# Substitutions in a minibinder against a bacterial MarR-type protein

The target is a bacterial HTH marR-type domain-containing protein.

Target sequence: MTAAADRDDEAVSRFIERFALVLSEAGFARMPARVFVALLATDSGQLTATEVAELLAVSPAAVSGAVRYLTQVGLIVREREPGSRRDHYRVRDDSWYESAMRREQMLVNWVDTLAMGADALGRDTPAGARLEESLAFMEFMTTEVPGLLDRWRTHRDQLRAQRA

Starting minibinder: GDDDDEEYFEEYDELFEAAEEAVRENPEEIGNTEDLARLVIRAMRKARPELLGSLTDDGLDALFYILFPEDYENDPEFRREFRRNLERLLR

The predicted pose of the binder on its target:
Amino acid sequence: MTAAADRDDEAVSRFIERFALVLSEAGFARMPARVFVALLATDSGQLTATEVAELLAVSPAAVSGAVRYLTQVGLIVREREPGSRRDHYRVRDDSWYESAMRREQMLVNWVDTLAMGADALGRDTPAGARLEESLAFMEFMTTEVPGLLDRWRTHRDQLRAQRA
Amino acid sequence: GDDDDEEYFEEYDELFEAAEEAVRENPEEIGNTEDLARLVIRAMRKARPELLGSLTDDGLDALFYILFPEDYENDPEFRREFRRNLERLLR
């Protein structure tokens, strides 16, 4: 069992870069992915732009661009304390993984395109039937994911109550 | 002290906002990467001319994924062509 004060900084750094690569392969630009994972790995869940730049050894322009992007896609929030010139960037509480799940479910373009293809190929042909089954899978997932997320939120609340 | 810690983050944010606005107001330019790069650089130069020449590779990359997030992975040729035009115009 490792406390935060006994934390292996090299292992944390390897985690940050490794998970940023995973996110990049899923479609994120690399710099936003690195910034996001750095925030996840911070106990408070928040950093200033200066802290991000120092932690990742990157330019002010890169940090500004990354946090602007992450804010736009809803993965972090920008907060400014009254009377301060410094913004803090905070990972949104508990929603980032739900957003990742919803992103996969926002394959509406896939559904529309698969339906168009199935119609064009003829649903009684082997190729058309294959696309129709693919379409049925995507439609099923679209229907089921909201309920799955509701069940997750119940489970999460139970986990949080156990830690209290 | 606190002014030294800013390191121009707000100014770069203004730069990126100017680029986004220019593209949003001129969607017809997207089809020609040279004209698009000129549009973006002109807007950025008007907003913060003192910072434009100091954009690093990471900053130029950020410009692309802010303006064209859907294309960052899906159209690498567009990304590279846009980058080459930006670099040429910034020299």

All structures and binding changes described here come from computer prediction, not from lab measurement.

## Binder helix 1

Trial 1 is F16→Y, and we'd expect it to bind more strongly than the starting design. The binder's F16 lies against the target's S64 and G65. Tyrosine keeps that packing and adds a hydrogen bond to the backbone of target A61. Glycine has no side chain, so a flat ring can sit close to the helix there, and the new hydroxyl probably helps fix it in place. This variant becomes the template, the best design so far and the base for further substitutions.

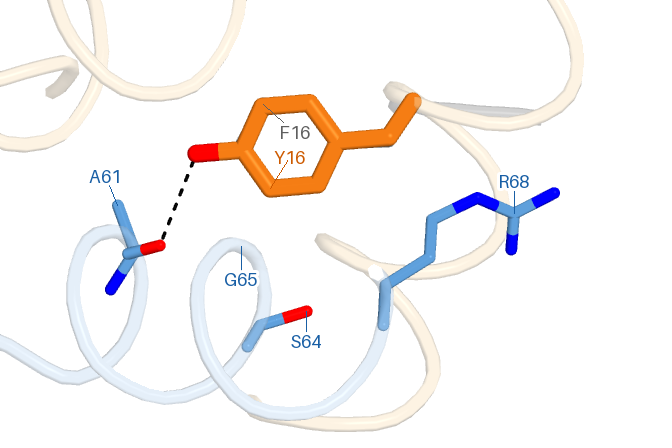
F16→Y beside target A61, S64, G65 and R68, with the old side chain gray, the new one orange and target residues blue. These views use one predicted model apiece and draw its polar contacts as dashes; a bond that most other predictions lack is treated as absent in the text.

Trial 2, Y12→F, is predicted to preserve affinity. Either ring packs against the target's P60 and A61, which suggests that this small nonpolar patch uses the ring and has little need of the hydroxyl. The template is unchanged.

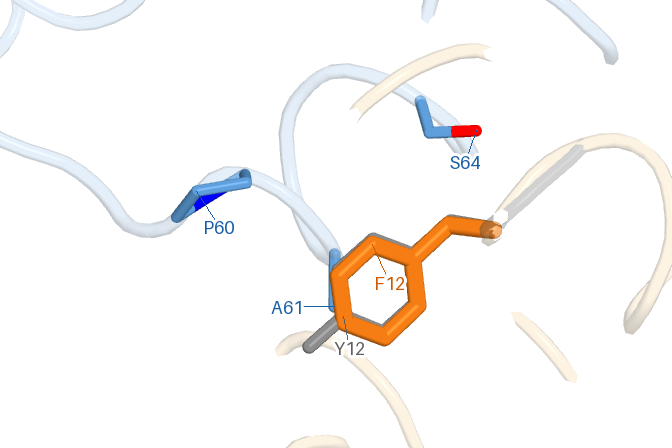
Y12→F with target P60, A61 and S64.

In trial 3, D13→L is binding-neutral in the model. The binder's D13 forms salt bridges with target R68 and R78 and a backbone hydrogen bond to target S64. Leucine replaces these with packing on S64 and R68, while binder E10 picks up a salt bridge to R78. The new contacts may offset the lost ones. The template keeps D13.

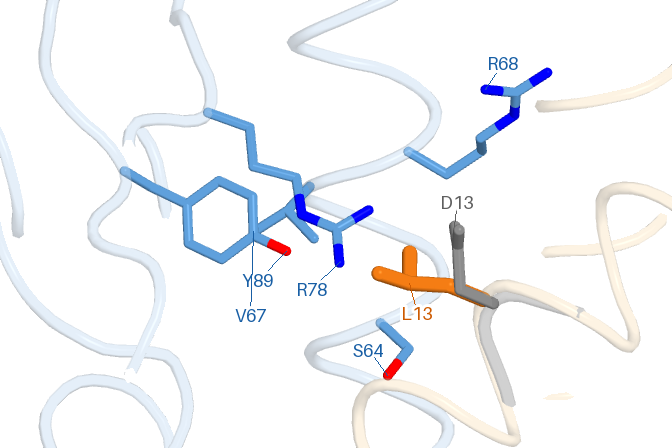
D13→L with target S64, V67, R68, R78 and Y89.

For trial 4, swap in D5→E/F9→I/Y12→F and the predicted result is a stronger binder. Binder D5 only grazes target T50, whereas the longer E5 packs against it, though near the like charge of target E54. At binder position 9, isoleucine keeps the phenylalanine's contacts with target A49, P60 and V63 and its backbone hydrogen bond to S64. It gives up T50 and A53 and adds packing on S64. Binder F12 still covers target P60 and A61.

Nearby, binder E6 gains packing and a hydrogen bond to the backbone of target A49, and binder D2 comes close to target E54. Binder D13 loses its bridge to target R78, and binder E17 leaves R68. The helix may simply sit better with a compact branched residue at 9. Y12→F was neutral alone, but the effects can't be separated here. All three substitutions enter the template.

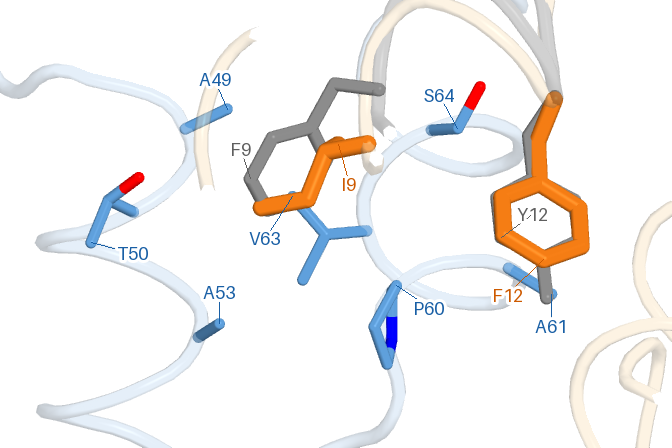
F9→I and Y12→F with target A49, T50, A53, P60, A61, V63 and S64.

Trial 5 is E20→Q, for which we'd expect binding on par with the template's. Binder E20 makes a salt bridge with target R68 and a hydrogen bond with Q72. Glutamine hydrogen-bonds to both, and binder E17 regains contact with R68. A polar group of this length seems sufficient, charged or not. E20 stays.

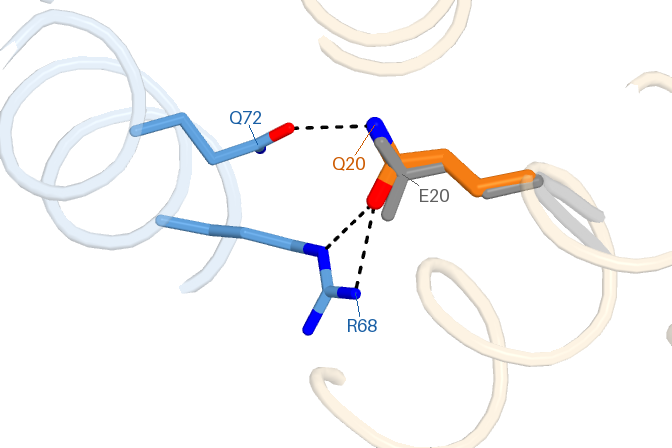
E20→Q with target R68 and Q72.

## Binder loops and the contact with target Q72

Trial 6, T56→G, comes out as affinity-enhancing in the prediction. The binder's T56, in the loop before helix 4, hydrogen-bonds to target S59, while glycine makes no lasting target contact. The contacts therefore don't explain the gain. Glycine allows backbone angles that threonine disfavors and might let the loop settle more comfortably, but that is conjecture. G56 joins the template.

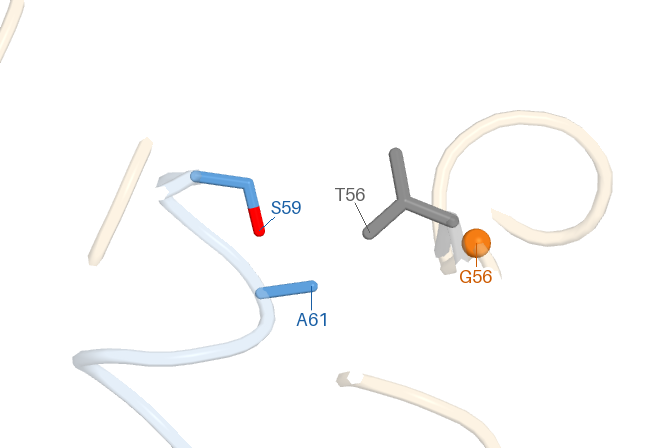
T56→G with target S59 and A61.

Trial 7 makes E20→Q on this updated template, and it is computed to be binding-neutral. Glutamine again hydrogen-bonds to target R68 and Q72. Binder P69 gains packing on target Y69, and binder I9 loses touch with target V63, with no evident net effect. The substitution is not kept.

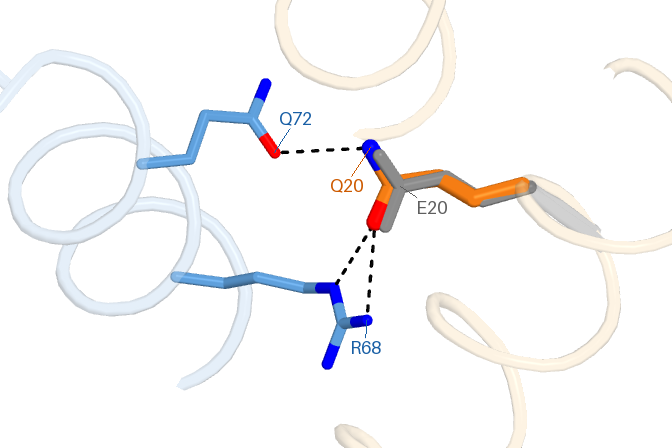
E20→Q in the G56 background, with target R68 and Q72.

In trial 8, swap in R91→Q and the variant is predicted to bind much like the template. This is the binder's C-terminal residue, and neither side chain has a persistent contact with the target, so removing the charge has little to act on. R91 remains.

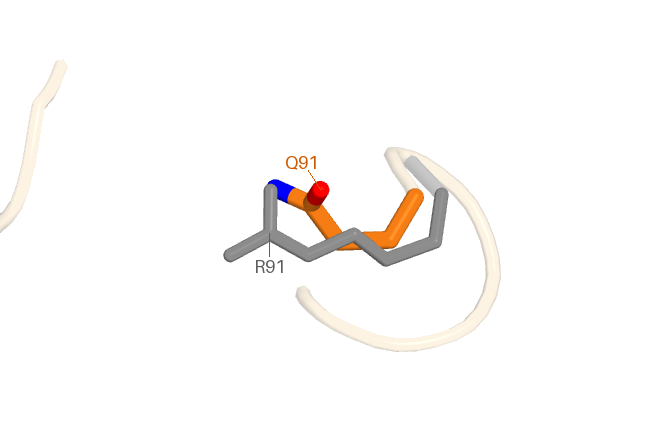
R91→Q, with no target residue near enough to draw.

## The ends of helix 1 and the neighboring helix 4

Trial 9 combines D2→M/Y16→L/E17→Y, and we'd expect weaker binding than the template's. Binder M2 packs on target T50 and removes a like-charge approach to E54, but sacrifices the salt bridge with R86. Binder L16 retains only the packing on target R68, losing the tyrosine's hold on A61, S64 and G65. Binder position 17 just brushes R68 either way.

The start of the helix also loses contacts, between binder D3 and target R85, binder E5 and target T50, and binder E6 and the target's A49 backbone. New ones appear from binder Y8, F12 and D58 to target A61, S64 and S59, respectively. Losing the ring at 16 is a plausible cause, though this trial doesn't isolate it. None of the substitutions is carried forward.

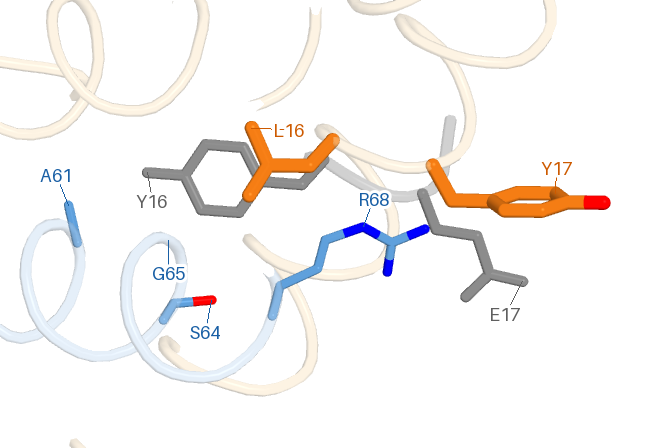
Y16→L and E17→Y with target A61, S64, G65 and R68.

Trial 10, D58→R, is predicted to lower affinity sharply. The binder's D58, in helix 4, packs against target M31 and A62. With arginine, the model finds no reliable placement for the binder, so there are no new contacts to read. A long, positive side chain may be too large for this spot, or be repelled by the target's nearby R34. D58 stays.

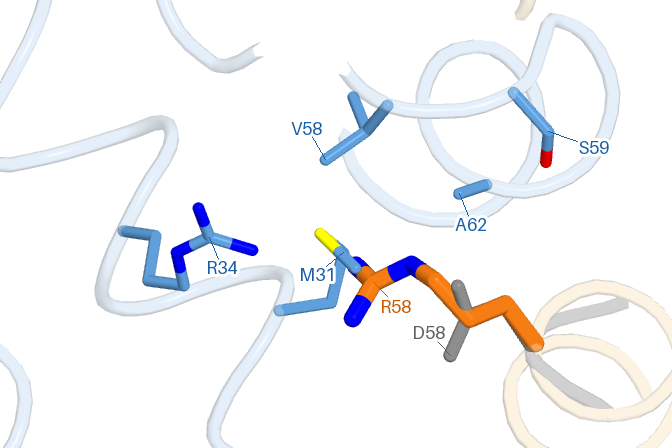
D58→R laid onto the template's pose, with target M31, R34, V58, S59 and A62.

In trial 11, D2→G/E20→Q/G31→R is binding-neutral by prediction. Binder G2 loses both the salt bridge to target R86 and the like-charge approach to E54, and only skims T50 and R86. Binder Q20 hydrogen-bonds to target R68 and Q72 as before, and binder position 31 has no stable target contact as either residue. The D2 salt bridge thus looks dispensable, at least in this combination. The template stands.

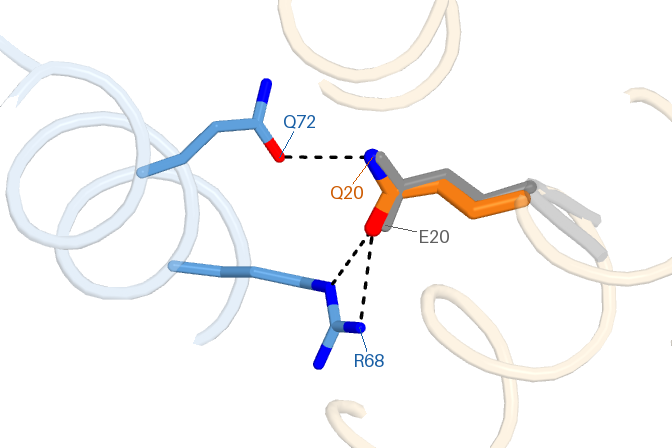
E20→Q from trial 11, with target R68 and Q72.

For trial 12, swap in E20→Q/F64→Q/R79→A and modelled binding stays about level with the template's. Binder Q20 makes its usual hydrogen bonds, and binder positions 64 and 79 don't steadily engage the target before or after. Packing lapses between binder E6, I9 and D13 and target A49, V63 and R68, respectively, without an apparent cost. These substitutions are not adopted.

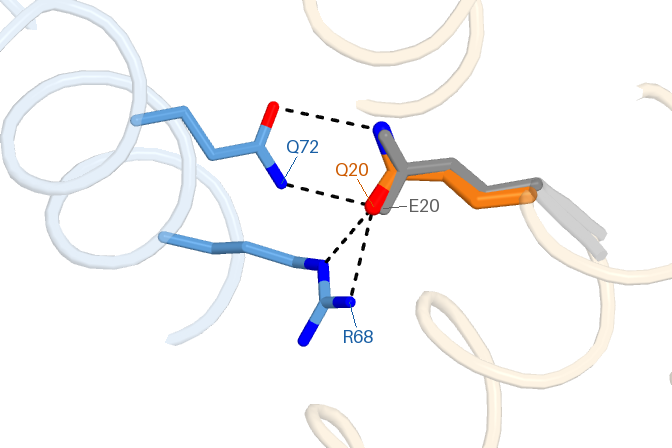
E20→Q from trial 12, with target R68 and Q72.

## Side chains around target S64 and G65

Trial 13 is Y16→E, where we'd expect binding to be weaker than the template's. Binder E16 hydrogen-bonds to target S64 and the G65 backbone and forms a salt bridge with R68. It still packs on S64 and R68, but loses the packing on G65 and the hydrogen bond to A61. Binder I9 and D13 lose their backbone hydrogen bonds to target S64, and D13 trades packing on R68 for a bridge to R78. Binder F12 and P69 gain contact with target S64 and Y69.

The added polar contacts apparently can't replace a ring over G65, perhaps because a carboxylate is costly to pull out of water. That reading also fits the phenylalanine and leucine variants. Y16 is retained.

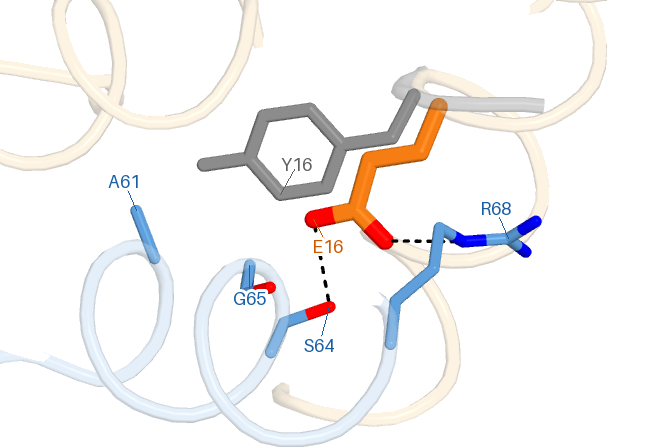
Y16→E with target A61, S64, G65 and R68.

Trial 14, Y65→E, is modelled as affinity-lowering. The binder's Y65 spans target A29, P32, G65, A66 and Y69. Glutamate reaches only A29 and P32, and new packing between binder P69 and target Y69 does not make up for it. This largely nonpolar surface probably suits a broad ring better than a charge. The template keeps Y65.

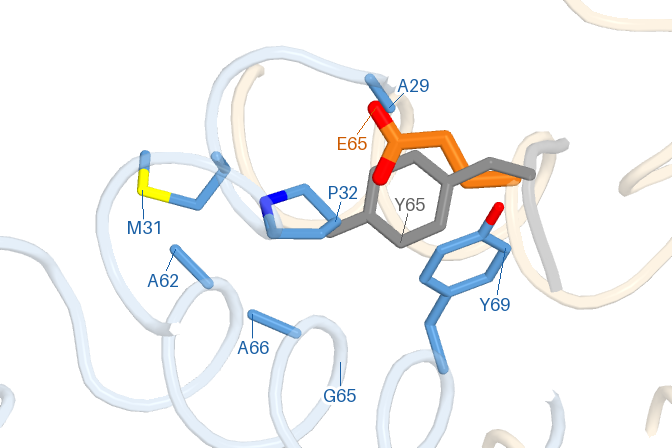
Y65→E with target A29, M31, P32, A62, G65, A66 and Y69.

In trial 15, I9→S is a large predicted loss for binding. Binder S9 keeps the backbone hydrogen bond to target S64 but none of the packing on A49, P60, V63 and S64. Binder D3 loses its bridge to target R85, binder E6 its bond to the A49 backbone, and binder D2 moves away from target E54, although binder D13 regains target R78. Both phenylalanine and isoleucine cover this hydrophobic patch. Serine likely leaves it unfilled and loosens the start of the helix. I9 stays.

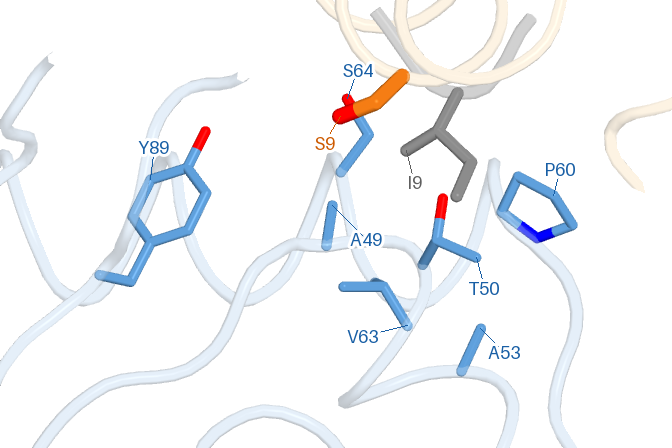
I9→S with target A49, T50, A53, P60, V63, S64 and Y89.

For trial 16, swap in I66→W and the prediction is a much weaker binder. Binder I66 packs against target G65 and R68, whereas the tryptophan variant yields no trustworthy model of the complex. The likeliest inference is that the indole is too bulky for the space between the helices. I66 is kept.

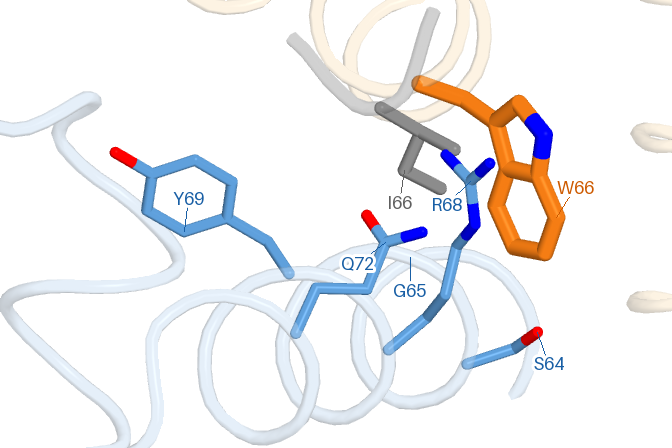
I66→W with target S64, G65, R68, Y69 and Q72.

## The complete interface

The best design is the template from trial 6, carrying D5→E/F9→I/Y12→F/F16→Y/T56→G. It is predicted to bind far better than the starting design, and its interface is modelled with confidence.

Final sequence: GDDDEEEYIEEFDELYEAAEEAVRENPEEIGNTEDLARLVIRAMRKARPELLGSLGDDGLDALFYILFPEDYENDPEFRREFRRNLERLLR

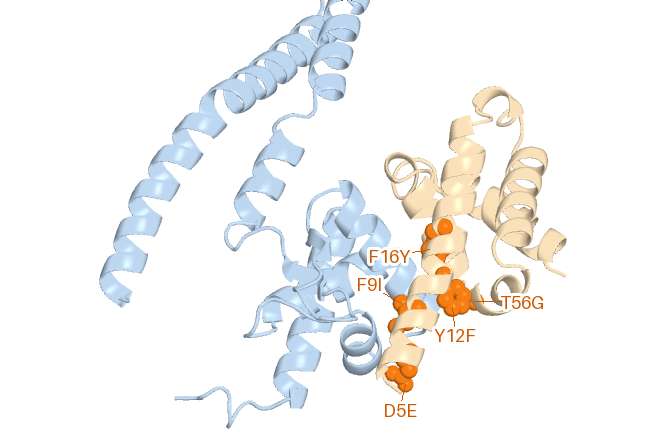
The final complex, with the target pale blue, the binder pale orange and side chains that differ from the start as orange spheres.

The predictions favor a binder that covers the target's small residues from P60 to A66 with well-fitted hydrophobic and aromatic side chains. On binder helix 1, that means a hydrophobe such as isoleucine at 9, either aromatic ring at 12, and tyrosine at 16 to lie over target G65 and bond to the A61 backbone. On helix 4, they favor keeping aspartate at 58, a broad ring at 65 and a moderately sized hydrophobe at 66, with glycine at 56 in the preceding loop.

The charged contacts look more forgiving. Binder position 20 accepts glutamate or glutamine against target R68 and Q72, and position 13 tolerated leucine. Substitutions away from the interface made little predicted difference. What the predictions disfavor is serine at binder position 9, glutamate in place of the rings at 16 or 65, and the larger arginine at 58 or tryptophan at 66.